# An antibody Fv against a DUF4404 family protein, change by change

The target is a DUF4404 family protein from a Chloroflexota bacterium.

Target sequence: MENSNLNKSLNDLNTELQQTEPTEKTQATVAALKQDVSPMVEQPDADHAPDYQSLGERLNLALVDLDVDHPKLSTAIRTVLDDLAAVGI

Starting antibody, heavy and light variable chains: VH: EVQLLESGGRLVQPGGSLTLSCAASGFTFSDYGMSWLRQAPGKGLEWVSGIKANSDAAYYAASVKGRFTISRDNSKNTLYLQMNSLTADDTAVYYCAKDLDEDDEDRALAYWGQGTLVTVSS VL: DIQMTQSPSTLSASVGDRVNITCRASQSIISYLAWYQQKPGKAPKFLMYKASTLHTGVPSRFSGSGSGTEFTLTISSLQPDDFATYYCQHDLSYPFTFGQGTKVEIK

Here is the predicted structure of the unmutated complex.
Amino acid sequence: MENSNLNKSLNDLNTELQQTEPTEKTQATVAALKQDVSPMVEQPDADHAPDYQSLGERLNLALVDLDVDHPKLSTAIRTVLDDLAAVGI
Amino acid sequence: EVQLLESGGRLVQPGGSLTLSCAASGFTFSDYGMSWLRQAPGKGLEWVSGIKANSDAAYYAASVKGRFTISRDNSKNTLYLQMNSLTADDTAVYYCAKDLDEDDEDRALAYWGQGTLVTVSS
Amino acid sequence: DIQMTQSPSTLSASVGDRVNITCRASQSIISYLAWYQQKPGKAPKFLMYKASTLHTGVPSRFSGSGSGTEFTLTISSLQPDDFATYYCQHDLSYPFTFGQGTKVEIK
């Protein structure tokens, strides 16, 4: 699975997660996404493909919580979803 | 006032190639994602391809992947669709459309051009 | 890819009727659903996004509801201008796919 778009969108999501000031309602969701994404960005050469389907599912669920309060973060999440779909997830 | 004007549709033979253009005005073109859509005669709407704001990231429907290439020239406010290996199934009116919100936030297709007809026939 | 299915395919109604059009997604699209109206020979007209948010200038007799996989477009009192074909489309992630359309005809 070689998709430079996916690597870029994961990096952009990680950056946006670090810059996001969560609300009380969104704090747990933002923290969980940071834990999911950091290994993929920090270790890009590792095989993360086994984790992509569960990541896609968690990103989809996270949008329910984040969509209204965090539009830039939500856009970054949906860009990762676009790139996951492009590689078959 | 947002305006989108497609051009380049014509009759082509199977296996042929064609480039469509969409001239855009009335908005900051580079800030918005854009899409191509099509509608075969008497049929429903089909999303064909999209390109993101401020990026060269492009996406395709399975039916056209590998044959069509979307591109944009932000200095000319123009969206393109290069179509290769055309078949009769590609006969349709082709529309360009602009995303609702800038920077890929809300990607509902808020503004559409009038369409340009592509006919693929012997 | 996410498949969108509309029902009914054709609907006959009279001016003044309440009309409901259903759209179902093959998997959850949360609320990332748009509705479009199209008349013969014309480009589609954007009606609403996020399942229920009306675009500027769309009459208030149009409303949308639903989330997840099932969505409804409602016209509370059908007007002569509303006889058209209606399409739903998800915009959660690429590829954006459309329903097959629902034609609303004069009874």

The structures and binding effects described here are all model predictions, and experiments might show something different.

## 1. Heavy-chain R107->E + light-chain I30->K

Residues are numbered sequentially along each chain. In the starting design, heavy-chain R107 (CDR-H3) made a salt bridge with target D82, although it also sat near the like-charged R78. Light-chain I30 (CDR-L1) packed against target L63. This round reversed the charge of the first and put a charge on the second.

When both changes were introduced into the starting design, binding was predicted to weaken greatly. The model no longer gave a dependable placement for either new residue. A likely reason is that E107 would face the acidic D82 while K30 would set a charge against a greasy leucine, but the pair cannot be split here. The starting design stayed the best design so far.

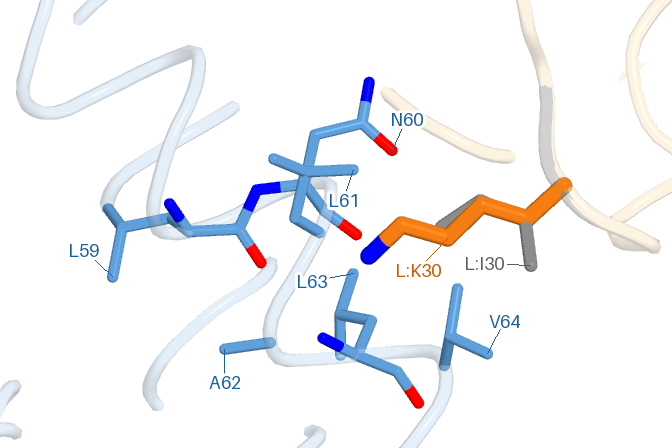
Close-up of light-chain I30->K laid onto the earlier design's pose, with the old side chain gray, the new one orange and target residues L59, N60, L61, A62, L63 and V64 blue. Each close-up shows one of several predicted models, with close polar atoms joined by dashes; the text counts only contacts that most of the models share.

## 2. Light-chain Y94->F

Light-chain Y94 (CDR-L3) packed on target D82 and also hydrogen-bonded to it through its own backbone. The change removed only the hydroxyl and kept the ring.

For binding to the target, light-chain Y94->F was predicted to be beneficial, and it was carried forward. F94 kept both contacts with D82. The pose shifted a little, and heavy-chain K65 gained a salt bridge with target E2. The hydroxyl had no listed contact of its own, so losing it may have cost nothing while sparing a polar group from burial.

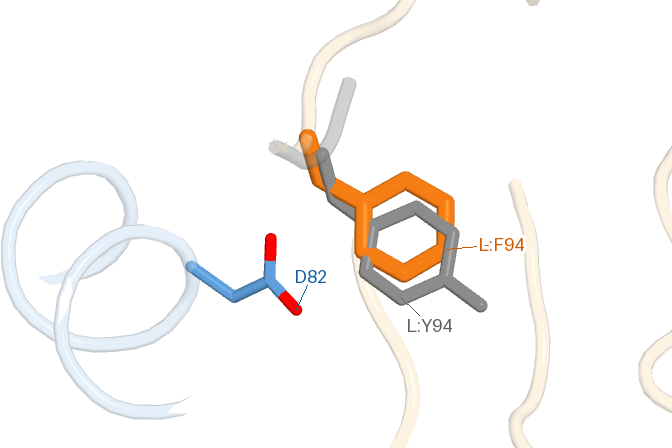
Close-up of light-chain Y94->F beside target residue D82.

## 3. Heavy-chain Y59->Q

Heavy-chain Y59 (CDR-H2) did two jobs: it packed on target D82 and hydrogen-bonded to the neighboring D83. Glutamine is polar too, but has no ring.

Looking at heavy-chain Y59->Q, the predicted verdict on binding was strongly unfavorable, and the change was dropped. The model could not settle on a reliable position for Q59. Presumably glutamine could not replace the broad packing surface of the tyrosine.

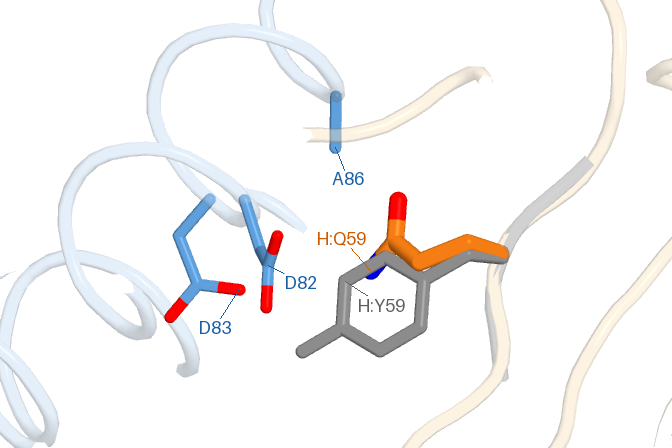
Close-up of heavy-chain Y59->Q laid onto the earlier design's pose, with target residues D82, D83 and A86.

## 4. Heavy-chain R107->E

This round made the charge reversal at heavy-chain R107 alone, on the design now carrying light-chain F94. The arginine still paired with target D82 and still sat near R78.

If you made this change in the binder, predicted binding went down sharply, so R107 stayed. Again no trustworthy placement emerged for E107. The plain inference is charge: a salt bridge with D82 would become a repulsion, and being near R78 did not make up for it.

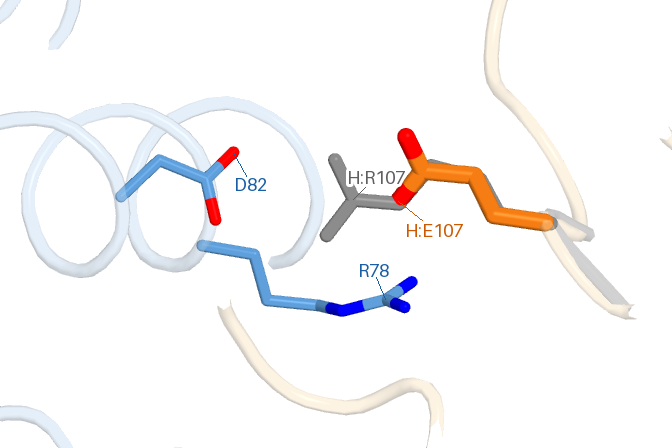
Close-up of heavy-chain R107->E laid onto the earlier design's pose, with target residues R78 and D82.

## 5. Light-chain Y32->F + light-chain S93->Y

Light-chain Y32 (CDR-L1) hydrogen-bonded to target D67 and packed on D67 and R78. Light-chain S93 (CDR-L3) made only glancing contact with R78, L81 and D82. One change removed a hydroxyl; the other added a large aromatic side chain.

When the two were introduced into the best design so far, binding was predicted to weaken, and neither was kept. The antibody settled elsewhere on the target: F32 packed on R58 and L61, and Y93 on A28, A31, A32 and Q35. The bulk of Y93 may have helped push the antibody out of place, though the pair does not show which change was responsible.

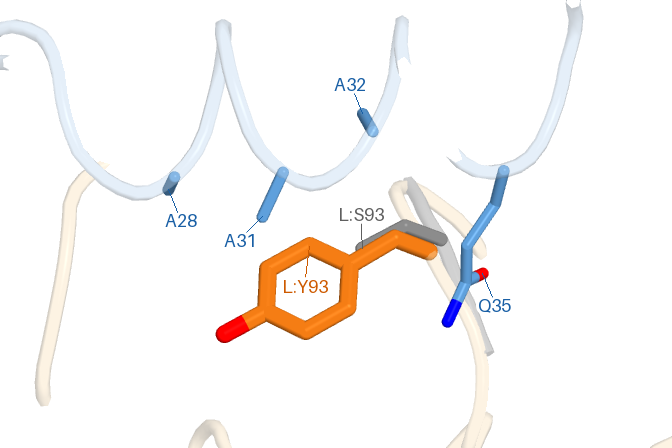
Close-up of light-chain S93->Y, with the old binder laid onto the new pose and target residues A28, A31, A32 and Q35.

## 6. Heavy-chain Y59->H

Heavy-chain Y59, with its packing on target D82 and hydrogen bond to D83, was changed again, this time to a smaller ring that can still form hydrogen bonds.

For binding to the target, heavy-chain Y59->H was predicted to be highly detrimental, and tyrosine was retained. H59 had no position the model could support. Histidine's smaller size may have left it unable to do both of tyrosine's jobs.

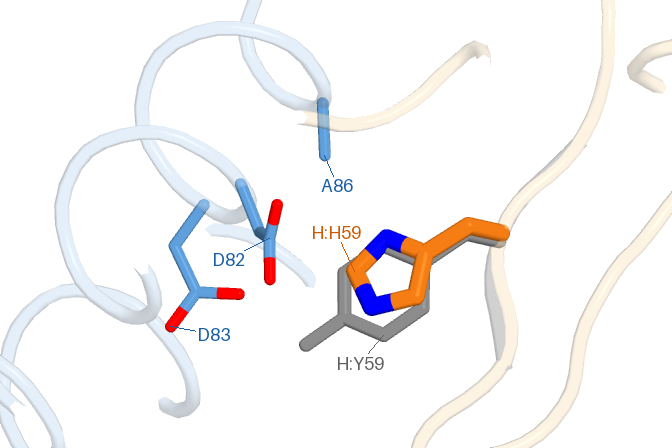
Close-up of heavy-chain Y59->H laid onto the earlier design's pose, with target residues D82, D83 and A86.

## 7. Light-chain L92->M + light-chain F94->I

Both positions lie in CDR-L3. Light-chain L92 hydrogen-bonded to target R78 through its backbone, and F94 used its backbone and its ring on D82. Both replacements were hydrophobic, but isoleucine has no ring.

Looking at this pair, the predicted verdict was strongly unfavorable, and neither change was adopted. The antibody moved to a different pose, in which M92 packed on target K25 and I94 came only marginally near V64, D67 and V68. Loss of the flat ring at position 94 may have contributed, but the two effects were not separated.

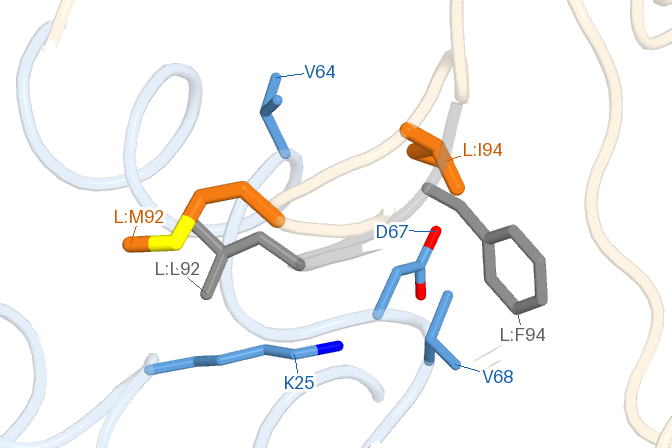
Close-up of light-chain L92->M and F94->I, with the old binder laid onto the new pose and target residues K25, V64, D67 and V68.

## 8. Light-chain D91->R + light-chain F94->W

Light-chain D91 (CDR-L3) hydrogen-bonded to target R78 through its backbone, while F94 held D82 by backbone and ring. Here an acidic residue became basic, and one aromatic ring replaced another.

If you made both changes, predicted binding dropped steeply, and the best design so far stood. Neither new residue could be placed with any assurance. An arginine at 91 would bring positive charge toward R78, which is a plausible problem, but this round could not tell it apart from the effect of the larger ring.

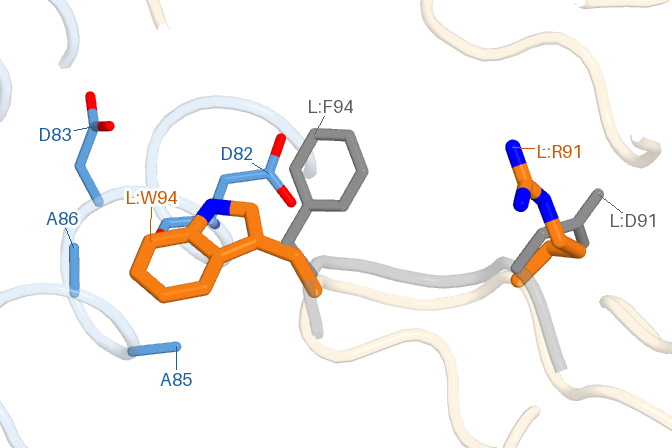
Close-up of light-chain D91->R and F94->W laid onto the earlier design's pose, with target residues D82, D83, A85 and A86.

## 9. Heavy-chain E105->G + heavy-chain D106->S

These neighbors sit in CDR-H3. Heavy-chain E105 hydrogen-bonded to target R78 through its backbone, and D106 had no steady contact with the target. Together the changes removed two negative charges.

When they were introduced into the best design so far, binding was predicted to improve, and both were carried forward. G105 kept the backbone hydrogen bond to R78, and S106 still touched nothing steadily. Less negative charge near the target's acidic D82 and D83 may have helped, but the contacts do not show it, nor which change mattered.

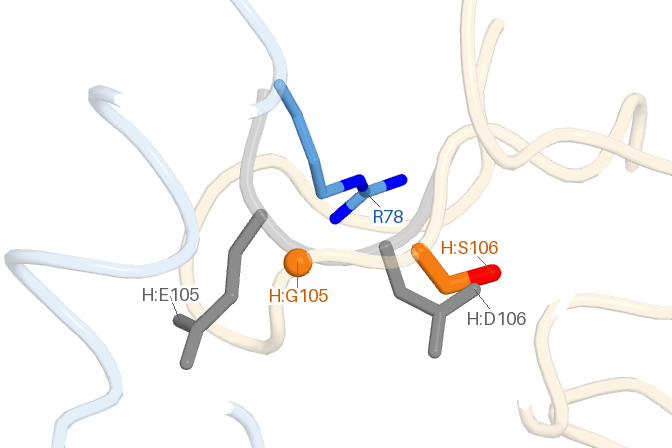
Close-up of heavy-chain E105->G and D106->S beside target residue R78.

## 10. Heavy-chain A57->M + heavy-chain Y59->A

Both residues are in CDR-H2. Heavy-chain A57 only brushed target N5, whereas Y59 now packed on D82 and A86 and hydrogen-bonded to D83. The pair moved bulk from one position to the other.

For binding to the target, this pair was predicted to be neutral, and it was not carried forward. M57 packed on D82, A59 had no steady contact, and heavy-chain K65 lost a hydrogen bond to the backbone of A86. The new methionine may have made up for the missing tyrosine ring.

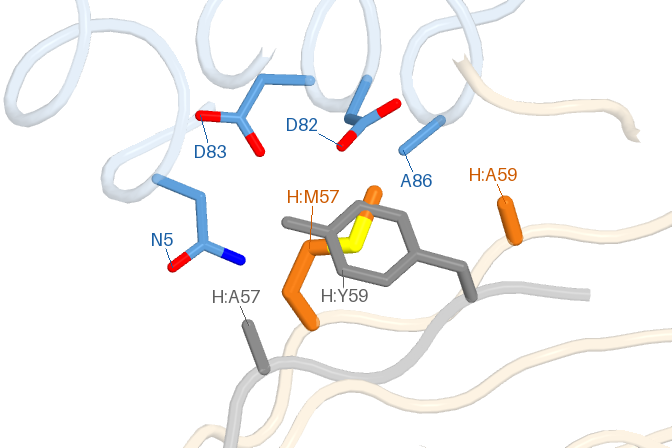
Close-up of heavy-chain A57->M and Y59->A with target residues N5, D82, D83 and A86.

## 11. Light-chain F94->G

Light-chain F94 contributed a backbone hydrogen bond and ring packing, both on target D82. Glycine could keep only the first.

Looking at light-chain F94->G, the predicted verdict was strongly unfavorable, so phenylalanine stayed. G94 did keep its backbone hydrogen bond, but the packing was gone, as was the K65 hydrogen bond to the backbone of A86. This suggests the ring matters in its own right.

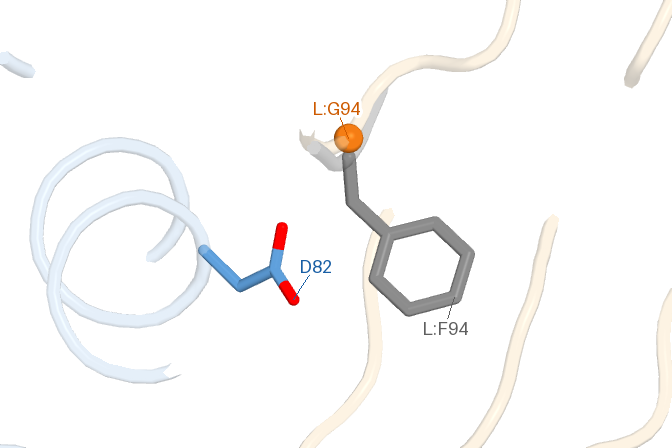
Close-up of light-chain F94->G beside target residue D82.

## 12. Heavy-chain K52->Q

Heavy-chain K52 (CDR-H2) packed on target D82 and formed a salt bridge with it. Glutamine is of similar length but uncharged.

If you made this change, predicted binding went down, and lysine was kept. Q52 still hydrogen-bonded to D82, but the salt bridge and packing were lost. Against an acidic residue, the positive charge was probably worth more than a neutral polar group.

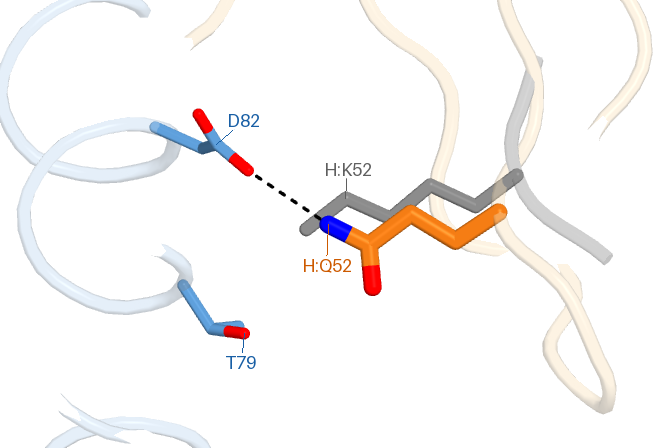
Close-up of heavy-chain K52->Q with target residues T79 and D82.

## 13. Light-chain Y32->F

This round took the hydroxyl off light-chain Y32 alone. The tyrosine hydrogen-bonded to target D67 and packed on D67 and R78.

When light-chain Y32->F was introduced into the best design so far, binding was predicted to weaken, and it was set aside. F32 still packed on R78 but lost both contacts with D67. The missing hydroxyl, which could serve a polar partner, is the likely reason.

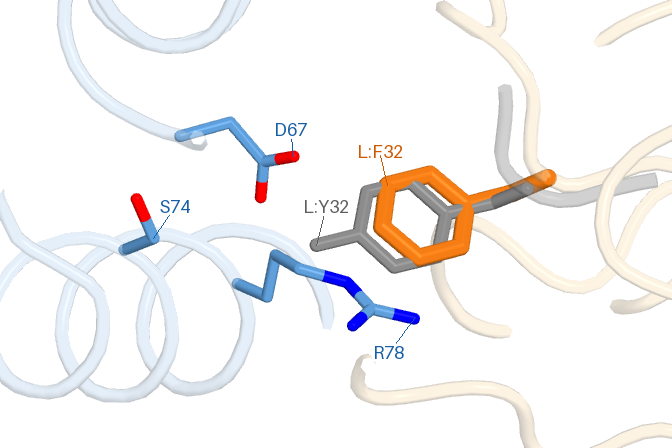
Close-up of light-chain Y32->F with target residues D67, S74 and R78.

## 14. Heavy-chain Y59->L

Heavy-chain Y59 packed on target D82 and A86 and hydrogen-bonded to D83. Leucine offered greasy bulk without a ring or a polar group.

For binding to the target, heavy-chain Y59->L was predicted to be detrimental, and tyrosine remained. L59 packed on A85 and A86 but gave up D82 and D83. Leucine suits the alanines, but probably has little to offer the two acidic residues.

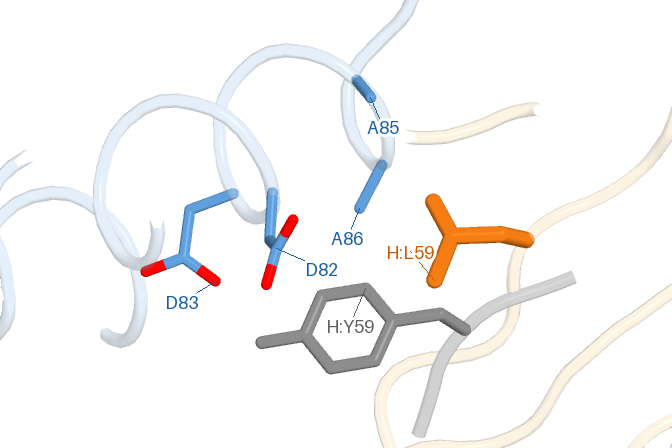
Close-up of heavy-chain Y59->L with target residues D82, D83, A85 and A86.

## 15. Heavy-chain D99->E

Heavy-chain D99 (CDR-H3) had no steady contact with the target. The change kept its negative charge and lengthened the side chain slightly.

Looking at heavy-chain D99->E, the predicted verdict was favorable, and it was carried forward. E99 did not touch the target steadily either, so the contacts leave the gain unexplained.

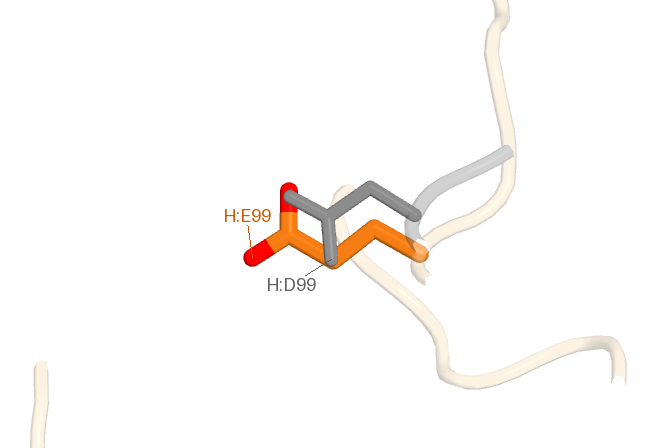
Close-up of heavy-chain D99->E, where no target residue is close enough to be drawn.

## 16. Heavy-chain R107->I + light-chain L92->F

Heavy-chain R107 still held its salt bridge with target D82 near R78. Light-chain L92 packed on L63 and R78 and hydrogen-bonded to R78 through its backbone.

If you made both changes, predicted binding fell heavily, and neither was kept. I107 barely reached R78 and lost D82. F92 kept its backbone hydrogen bond and its packing on L63, but not on R78. Light-chain K50 gained a salt bridge with D67, while K65 lost its hydrogen bond to the backbone of A86. Losing the charge at 107 is a likely contributor, though F92 was not tested apart from it.

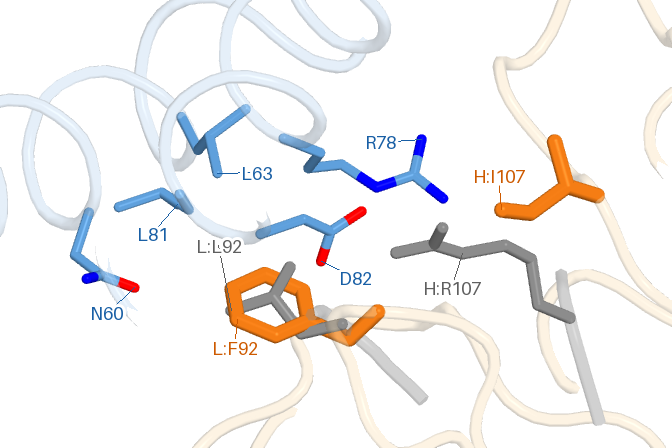
Close-up of heavy-chain R107->I and light-chain L92->F with target residues N60, L63, R78, L81 and D82.

## 17. Light-chain F94->W

Light-chain F94 packed on target D82 and hydrogen-bonded to it through its backbone. This round tried the larger ring by itself.

When light-chain F94->W was introduced into the best design so far, predicted binding was left essentially unchanged, so phenylalanine stayed. W94 kept both contacts with D82, while heavy-chain Y59 exchanged its contacts with D82, D83 and A86 for packing on A85. Keeping an aromatic ring at 94 probably preserved most of what mattered there.

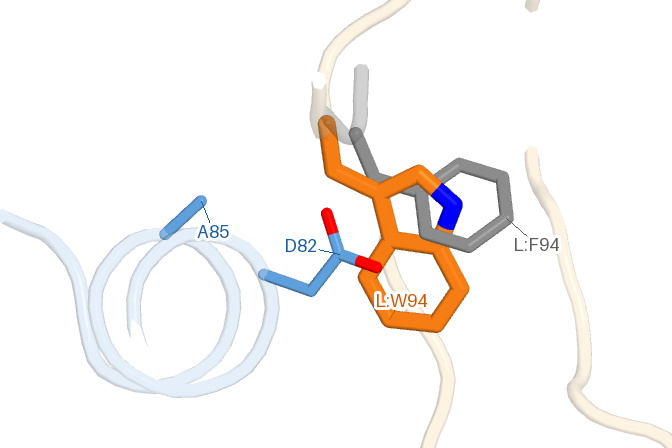
Close-up of light-chain F94->W with target residues D82 and A85.

## The final design

The best design overall carries light-chain Y94->F, heavy-chain E105->G + D106->S and heavy-chain D99->E. Its binding is predicted to be far better than that of the starting antibody.

Final sequence, heavy and light variable chains: VH: EVQLLESGGRLVQPGGSLTLSCAASGFTFSDYGMSWLRQAPGKGLEWVSGIKANSDAAYYAASVKGRFTISRDNSKNTLYLQMNSLTADDTAVYYCAKELDEDDGSRALAYWGQGTLVTVSS VL: DIQMTQSPSTLSASVGDRVNITCRASQSIISYLAWYQQKPGKAPKFLMYKASTLHTGVPSRFSGSGSGTEFTLTISSLQPDDFATYYCQHDLSFPFTFGQGTKVEIK

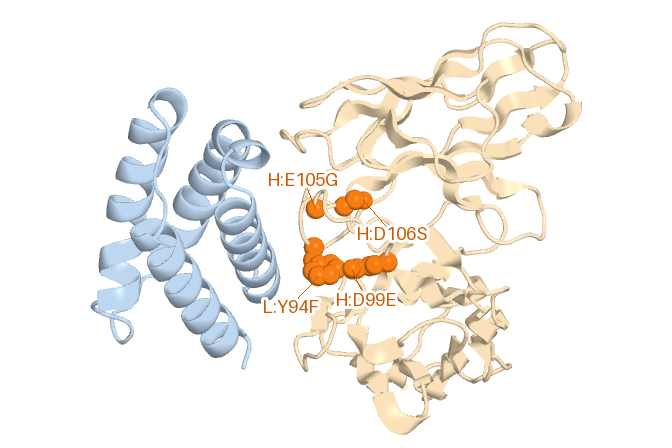
The whole final complex, with the target pale blue, the binder pale orange and the side chains that differ from the start shown as orange spheres.

## What this target wants from a binder

The predictions favor positive charge facing target D82. Heavy-chain K52 and R107 both supply it: a neutral glutamine at 52 was predicted to be worse, and a glutamate at 107 much worse.

They also favor an aromatic ring at light-chain 94, where phenylalanine and tryptophan came out about equal and glycine far behind. At heavy-chain 59, tyrosine serves D82, D83 and A86 together, and glutamine, histidine and leucine all fell short. Alanine was tolerated there only alongside M57. Light-chain Y32 needs its hydroxyl for D67.

Target R78 is held largely through the binder's backbone, at heavy-chain 105 and light-chain 91 and 92. Side chains there may be freer to change, as G105 suggests, but the unfavorable pairs containing R91, M92 or F92 urge caution. Trimming negative charge from CDR-H3 may help, though E105->G and D106->S were only tried together, and D99->E helped with its charge intact.

The changes to avoid are acidic side chains facing D82, loss of the ring at light-chain 94, and, more tentatively, a charge at light-chain 30 beside L63 or a bulky residue at light-chain 93.